# Editing a nanobody against a bacterial hemerythrin-like protein

The nanobody covered a mostly helical face of a bacterial hemerythrin-like domain-containing protein, where exposed aliphatic and aromatic side chains lay among lysines and arginines. CDR2 sat on one side of this patch and CDR3 on the other, with CDR1 between them.

Target sequence: MDLFWNDRLKVGHATIDEQHRQLFAAFAAFIDACEKRRGQAQLQEVFTFLNGYTRTHFAAEEELMAAHGFLGLAAHQEQHRRFIVRLDDLQQEMATSGPTIKVLIGTTKALVYWLTEHIRDVDTRLAGFLSSSHA

Starting nanobody: QVQLQESGGGLVQAGGSLRLSCAASGTLSGIFSMGWYRQAPGKEREFVAAILAGRLPLYADSVKGRFTISRDNAKNTVYLQMNSLKPEDTAVYYCAVLRLENMETGEPDYWGQGTQVTVSS

Predicted complex (target, then binder):
């Protein structure tokens, strides 16, 4: 799996693509901090940034979907909510127990799983909508 | 279903080195993590090292600086280079795989049969 941003991940909407790029950057920062064995305070800072930016991105994406009448908005919002809950749980565990192996594995897996499935879902919905609207 | 074949265990004197290998076969798509756990007699199985997302190595504190995990992607094989071995490292070492199928905190989905490592004084 390639965890670095590249142009093949673009879904074709400038604002969403930039936000996805920023999410990858935040994720890469978390991975780098883990690899460098950063202390709990620094890992928590990166996690807090990632959590906050994810919420901002979700709000913008949902607003775009609503404004353009994308089918499946409710299902997409549920996917967003489930991920936010998972991130909050992981952040709480990091705060309580520190960067244990369990927390690092769980966090990295959740981020990789969600980002992979999220971009695929957005790409499918946005590409399909733009094709039917502009063709 | 993933099949895991460990090798490289054995008897070694304290201060010595061993290299464990684990080859994976079967359904290899969707593997998030490959790594090693160990279990000493009378103790709970504990994490040793893993490579997450094909690039992030993690180590238990007890082995940091002595063990190095690596992966050969072409062979779907993970290696554990164990240096400066101590009697406390004596255990059965298990290869483990965690698949990327959900967001839940993951226990490994597949385990190897284990290979004995014995470190004598």
């Amino acid at each position: 799996m390639d965890l670095f941003w590249n142009d093949r991940l673009k879904v074709g909407h400038a604002t969403i693509d930039e936000q996805h790029r920023q999410l990858f950057a935040a994720f890469a920062a978390f991975i780098d901090a883990c690899e460098k064995r950063r202390g709990q305070a620094q890992l928590q800072e990166v996690f807090t940034f990632l959590n906050g930016y994810t919420r901002t991105h979700f709000a913008a994406e949902e607003e775009l979907m609503a404004a353009h009448g994308f089918l499946g908005l409710a299902a997409h919002q549920e996917q967003h909510r489930r991920f936010i809950v998972r991130l909050d749980d992981l952040q709480q565990e990091m705060a309580t127990s520190g960067p244990t192996i369990k927390v690092l594995i769980g966090t990295t897996k959740a981020l990789v799983y969600w980002l992979t499935e999220h971009i695929r879902d957005v790409d499918t919905r946005l590409a399909g909508f733009l094709s039917s609207s502009h063709a | 279903q993933v099949q895991l074949q460990e090798s490289g265990g054995g008897l070694v004197q304290a201060g010595g080195s061993l290299r464990l290998s684990c080859a994976a076969s079967g359904t290899l798509s969707g593997i998030f993590s490959m790594g090693w756990y160990r279990q000493a007699p009378g103790k709970e199985r504990e994490f040793v090292a893993a490579i997450l997302a094909g690039r992030l190595p993690l180590y238990a504190d007890s082995v940091k600086g002595r063990f190095t995990i690596s992966r050969d992607n072409a062979k779907n094989t993970v290696y554990l280079q164990m240096n400066s071995l101590k009697p406390e490292d004596t255990a059965v070492y298990y290869c483990a795989v965690l698949r990327l199928e959900n967001m839940e905190t993951g226990e490994p989905d597949y385990w190897g049969q284990g290979t004995q490592v014995t470190v004598s004084s």

All structures and binding effects here were computed, and none was checked by experiment. Numbering runs sequentially along each chain rather than following an antibody scheme. Every edit was on the nanobody, and each mutant was compared with the working design, the best so far.

## R55A+N102Q

In CDR2, Arg55 formed a salt bridge with target Asp2 and touched Phe4, while Asn102 in CDR3 hydrogen-bonded to target Lys109. Predicted affinity decreased, and the edits were dropped. Ala55 had no lasting partner, and Gln102 only grazed target Lys109 and Tyr113. New polar contacts with target Arg37 apparently did not compensate.

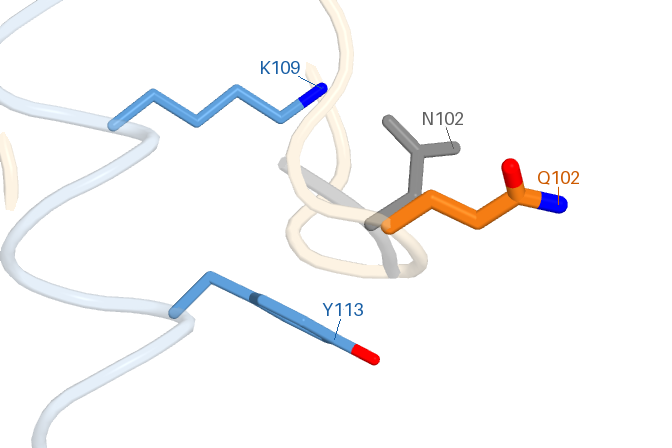
N102Q near target Lys109 and Tyr113, with the old side chain gray, the new one orange and target residues blue. Only one of the repeated predictions is pictured each time, with dashes for its possible hydrogen bonds; some don't hold up in repeat predictions, and the text doesn't count them.

## Y59F+L98Y

Tyr59 in CDR2 rested on target Arg37, and Leu98 in CDR3 on target Lys109. Predicted affinity was essentially unchanged, so the starting design stayed. Phe59 merely brushed target Ile101, and Tyr98 lay against target Ile105. Binder Arg99 took over from Asn102 in hydrogen-bonding to target Lys109, suggesting an even trade.

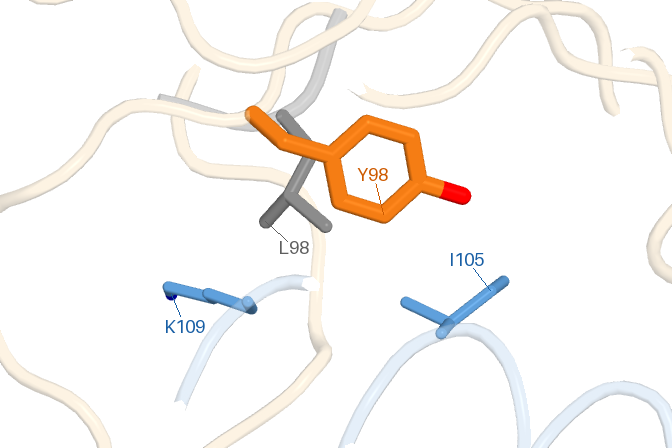
L98Y beside target Ile105 and Lys109.

## L98G+N102D

Leu98 and Asn102 both contacted target Lys109. This pair sharply decreased predicted affinity and was discarded. No reliable pose emerged, but glycine may have removed packing and loosened CDR3, outweighing any attraction between aspartate and lysine.

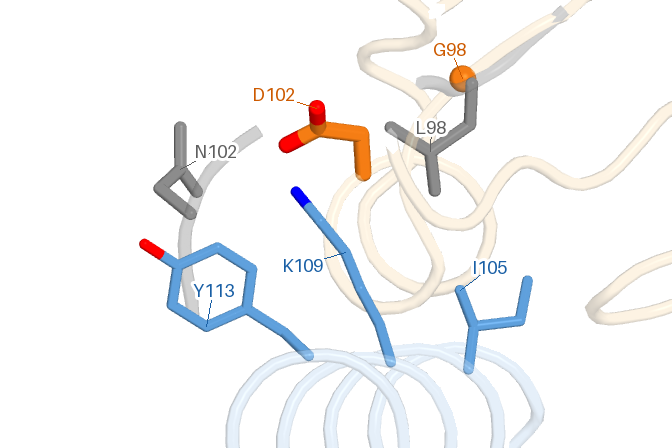
L98G+N102D laid onto the earlier pose, with target Ile105, Lys109 and Tyr113.

## L58F+L100Y

Leu58 in CDR2 touched target Leu104, and Leu100 in CDR3 covered target Val112 and Tyr113. A large decrease in predicted affinity ruled the mutant out. It could not be placed with confidence; perhaps one or both rings were too bulky for sites that accommodated leucine.

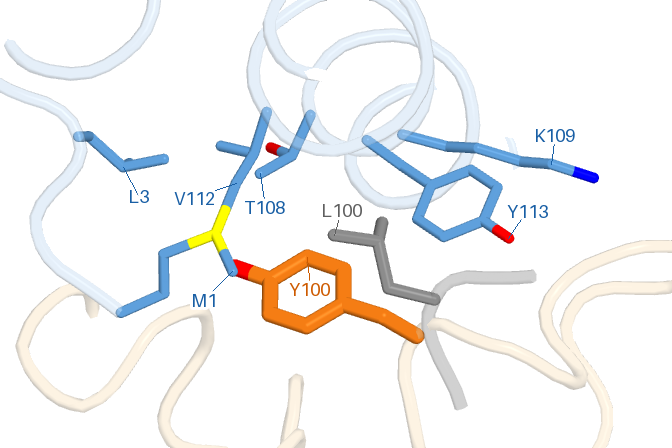
L100Y near target Lys109, Val112 and Tyr113.

## L56Y+L100V

Leu56 in CDR2 lay against target Ile31, Cys34 and Glu35, and Leu100 against target Val112 and Tyr113. Predicted affinity decreased greatly, and neither edit was kept. Tyr56 met target Leu3 and Ile31, Val100 lost target Val112, and binder Met103 lost target Arg82 and Tyr113. Both replacements were fairly hydrophobic, so shape probably mattered.

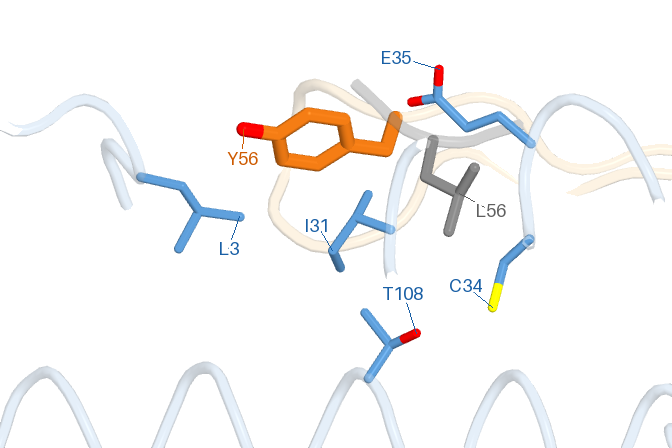
L56Y among target Leu3, Ile31, Cys34 and Glu35.

## F32Q+Y59V

Phe32 in CDR1 spanned target Thr108, Lys109 and Val112, while Tyr59 touched target Arg37. The mutant was set aside because predicted affinity decreased. Gln32 made no persistent contact, and Val59 only skimmed target Ile101. A polar amide was plausibly a poor substitute for a broad nonpolar ring.

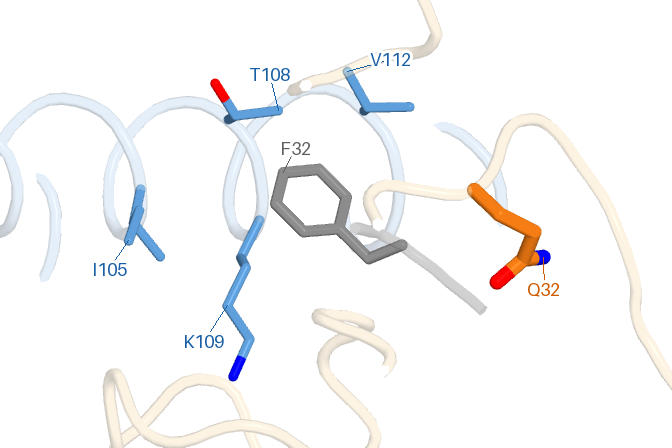
F32Q facing target Thr108, Lys109 and Val112.

## L52Q+L100D

Leu52 in CDR2 sat on target Ile105 and Thr108, and Leu100 on target Val112 and Tyr113. Predicted affinity decreased steeply, leaving the starting design in place. There was no dependable pose, although burying polar or charged groups against this greasy helix would be expected to cost energy.

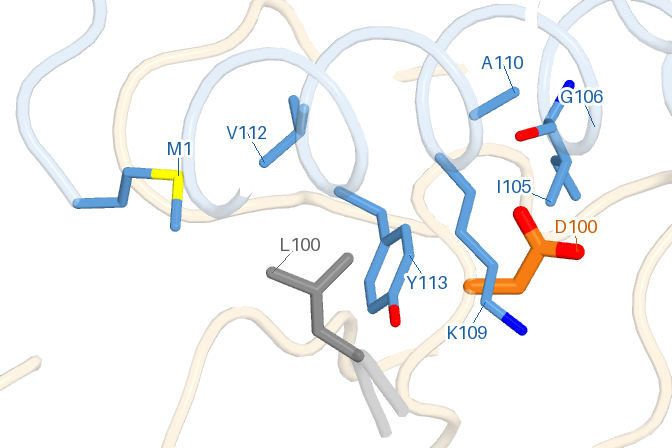
L100D laid onto the earlier pose, near target Lys109, Val112 and Tyr113.

## N102W+G106V

Within CDR3, Asn102 hydrogen-bonded to target Lys109, whereas Gly106 had no regular partner. Predicted affinity increased, and this mutant became the working design. Val106 reached target Lys102, while the Trp102 and Arg99 backbones, along with binder Thr105, hydrogen-bonded to target Lys109. The loop may have settled better around that lysine, though neither edit was tested alone.

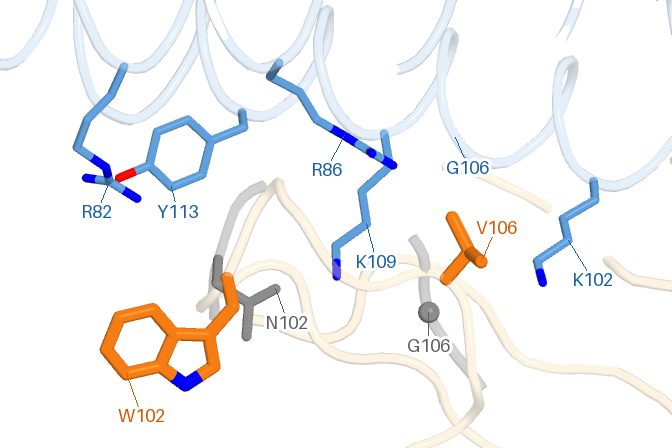
N102W+G106V with target Arg82, Lys102, Lys109 and Tyr113.

## R99Y+W102T

Arg99 and Trp102 both held target Lys109 through their backbones. Predicted affinity stayed about level, and the edits were not adopted. Tyr99 and Thr102 preserved those bonds, probably because main-chain contacts can survive a change of side chain.

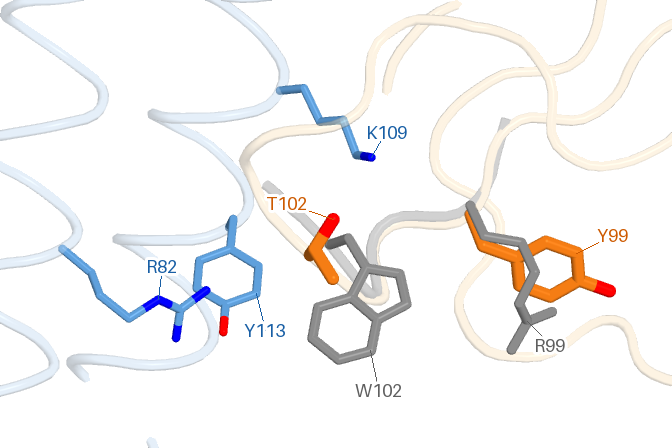
R99Y+W102T near target Arg82, Lys109 and Tyr113.

## A53V+E101R

Ala53 in CDR2 scarcely reached target Leu3 and Val112, and Glu101 in CDR3 grazed target Tyr113. With no appreciable change in predicted affinity, the working design stood. Val53 made fuller contact with both partners, while Arg101 remained peripheral. The contacts did not explain why the added packing brought no gain.

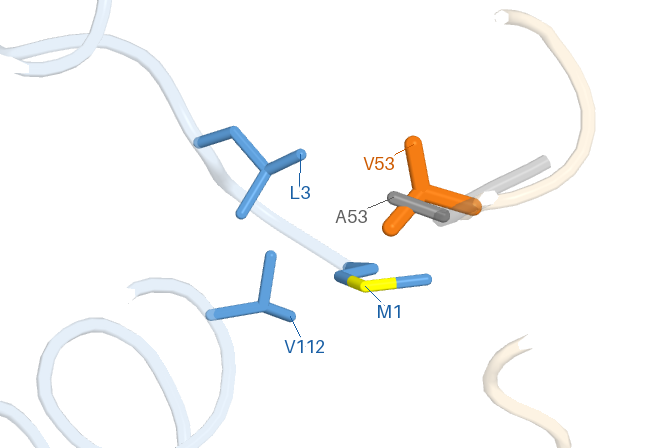
A53V beside target Met1, Leu3 and Val112.

## L58Y+E104W

Leu58 nestled among target Ile101, Leu104 and Ile105. Glu104 in CDR3 formed a salt bridge with target Arg82 and touched Arg86. Predicted affinity decreased sharply, so both edits were rejected. Tyr58 gained target Cys34 and a hydrogen bond to Thr108 but left Ile101, and Trp104 stayed on target Arg86 without the salt bridge. Crowding, the lost charge pair or both could have been responsible.

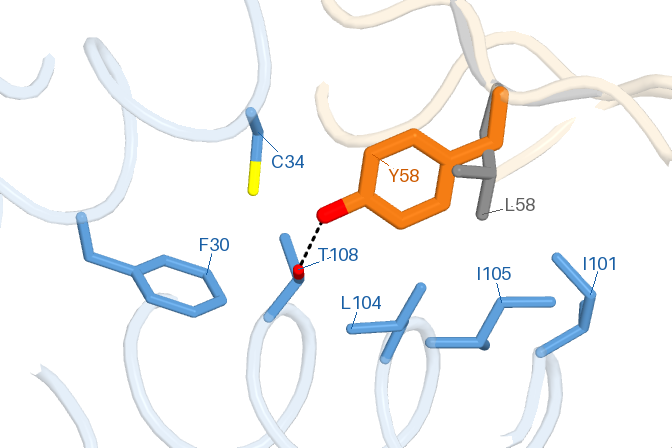
L58Y among target Cys34, Ile101, Leu104, Ile105 and Thr108.

## L56M+L98Y

Leu56 contacted target Cys34 and Glu35, and Leu98 contacted target Lys109. Predicted affinity decreased, and the pair was dropped. Met56 touched target Ile31 and Cys34, Tyr98 moved to target Ile105, and binder Lys64 came near the likewise positive target Arg37. Since L98Y had been tolerated in another background, methionine's flexibility or that repulsion seemed likelier causes.

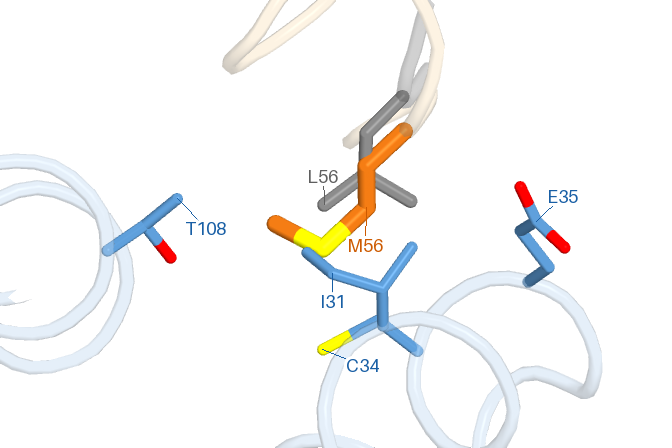
L56M near target Ile31, Cys34 and Glu35.

## F32L+L98Y

Phe32 covered target Thr108, Lys109 and Val112, with Leu98 sharing the lysine. The result was a large decrease in predicted affinity, and nothing was carried forward. Leu32 fell short of target Val112, and Tyr98 met target Ile105 as binder Phe47 and Leu58 lost it. The smaller leucine may have left a gap while tyrosine displaced its neighbors.

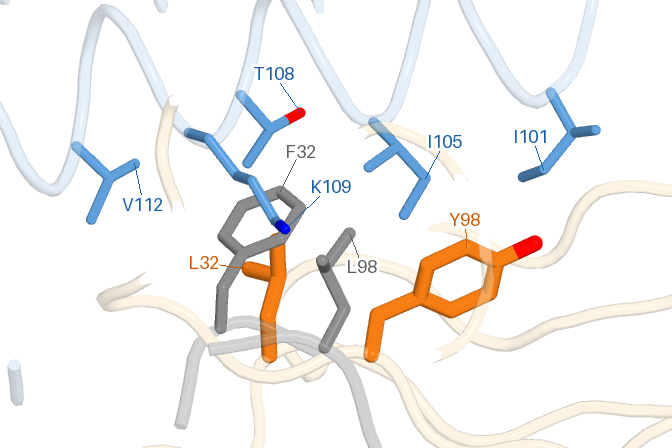
F32L+L98Y against target Ile105, Thr108, Lys109 and Val112.

## L56G+V106W

Leu56 leaned on target Cys34 and Glu35, and Val106 on target Lys102. Predicted affinity decreased greatly, and the working design was retained. The pose was too uncertain to assign contacts. Glycine could have emptied a useful site, and tryptophan could have overfilled another.

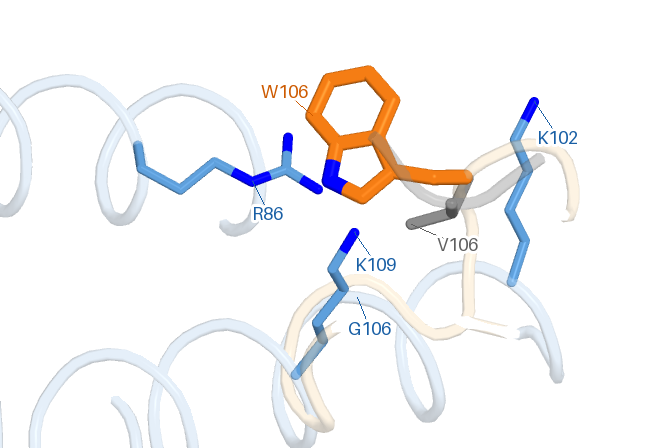
V106W laid onto the earlier pose, with target Arg86, Lys102 and Lys109.

## L100Y+T105N

Leu100 lay over target Val112 and Tyr113, and Thr105 in CDR3 hydrogen-bonded to target Lys109 through backbone and side chain. These edits steeply decreased predicted affinity and were discarded. Asn105 kept only the backbone bond. Tyr100 shifted onto target Lys109 and Val112, and binder Phe32 lost its contacts, suggesting that the new ring had pushed it aside.

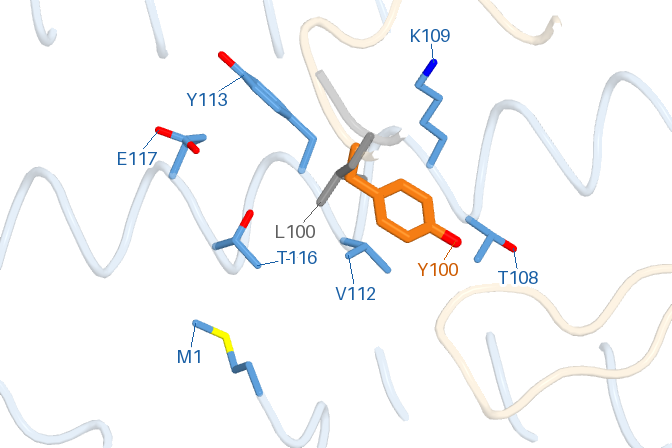
L100Y beside target Thr108, Lys109, Val112 and Tyr113.

## A53I+W102T

Ala53 only brushed target Leu3 and Val112, while the Trp102 backbone bonded to target Lys109. Predicted affinity increased, and both edits joined the working design. Ile53 pressed against target Val112, Thr102 kept the backbone bond, and binder Leu56, Leu100 and Met103 gained packing. Isoleucine's longer reach may have helped where valine had not, but the accompanying edits differed, so the credit remained uncertain.

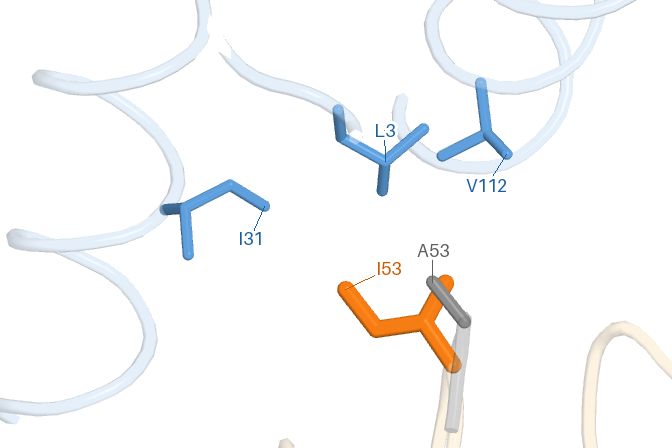
A53I with target Leu3, Ile31 and Val112.

## The design with A53I+N102T+G106V

That last mutant was the best overall, with a large increase in predicted affinity over the start and a confidently modelled interface.

Final nanobody: QVQLQESGGGLVQAGGSLRLSCAASGTLSGIFSMGWYRQAPGKEREFVAAILIGRLPLYADSVKGRFTISRDNAKNTVYLQMNSLKPEDTAVYYCAVLRLETMETVEPDYWGQGTQVTVSS

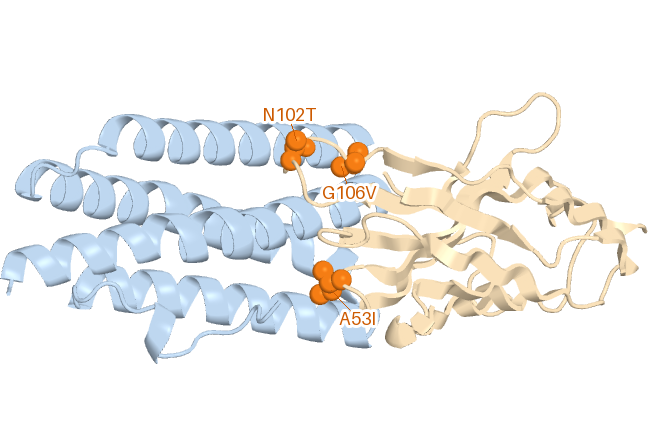
The whole final complex, with the target pale blue, the binder pale orange and the side chains changed by A53I+N102T+G106V as orange spheres.

## What this target wants

The predictions favored closely fitted hydrophobic side chains along the target helix from Ile101 to Tyr113. On the binder, that meant aromatic Phe32 and framework Phe47, plus leucines at 52, 58, 98 and 100. Binder Leu56 and Met103 extended the patch toward target Cys34 and Phe83, respectively, and branched Ile53 and Val106 added packing where tiny residues had offered little.

Polar contacts centered on target Lys109, held by the binder backbone at 99, 102 and 105, with threonine or tryptophan acceptable at 102. In the final model, binder Arg55 paired with target Glu35, and binder Glu104 with target Arg82.

Because edits came in pairs, the warnings are provisional. The predictions disfavored replacing binder Phe32, Leu56 or Leu100, putting an aromatic ring at 58, swapping packing leucines for glycine or polar residues, and removing the charges at 55 or 104.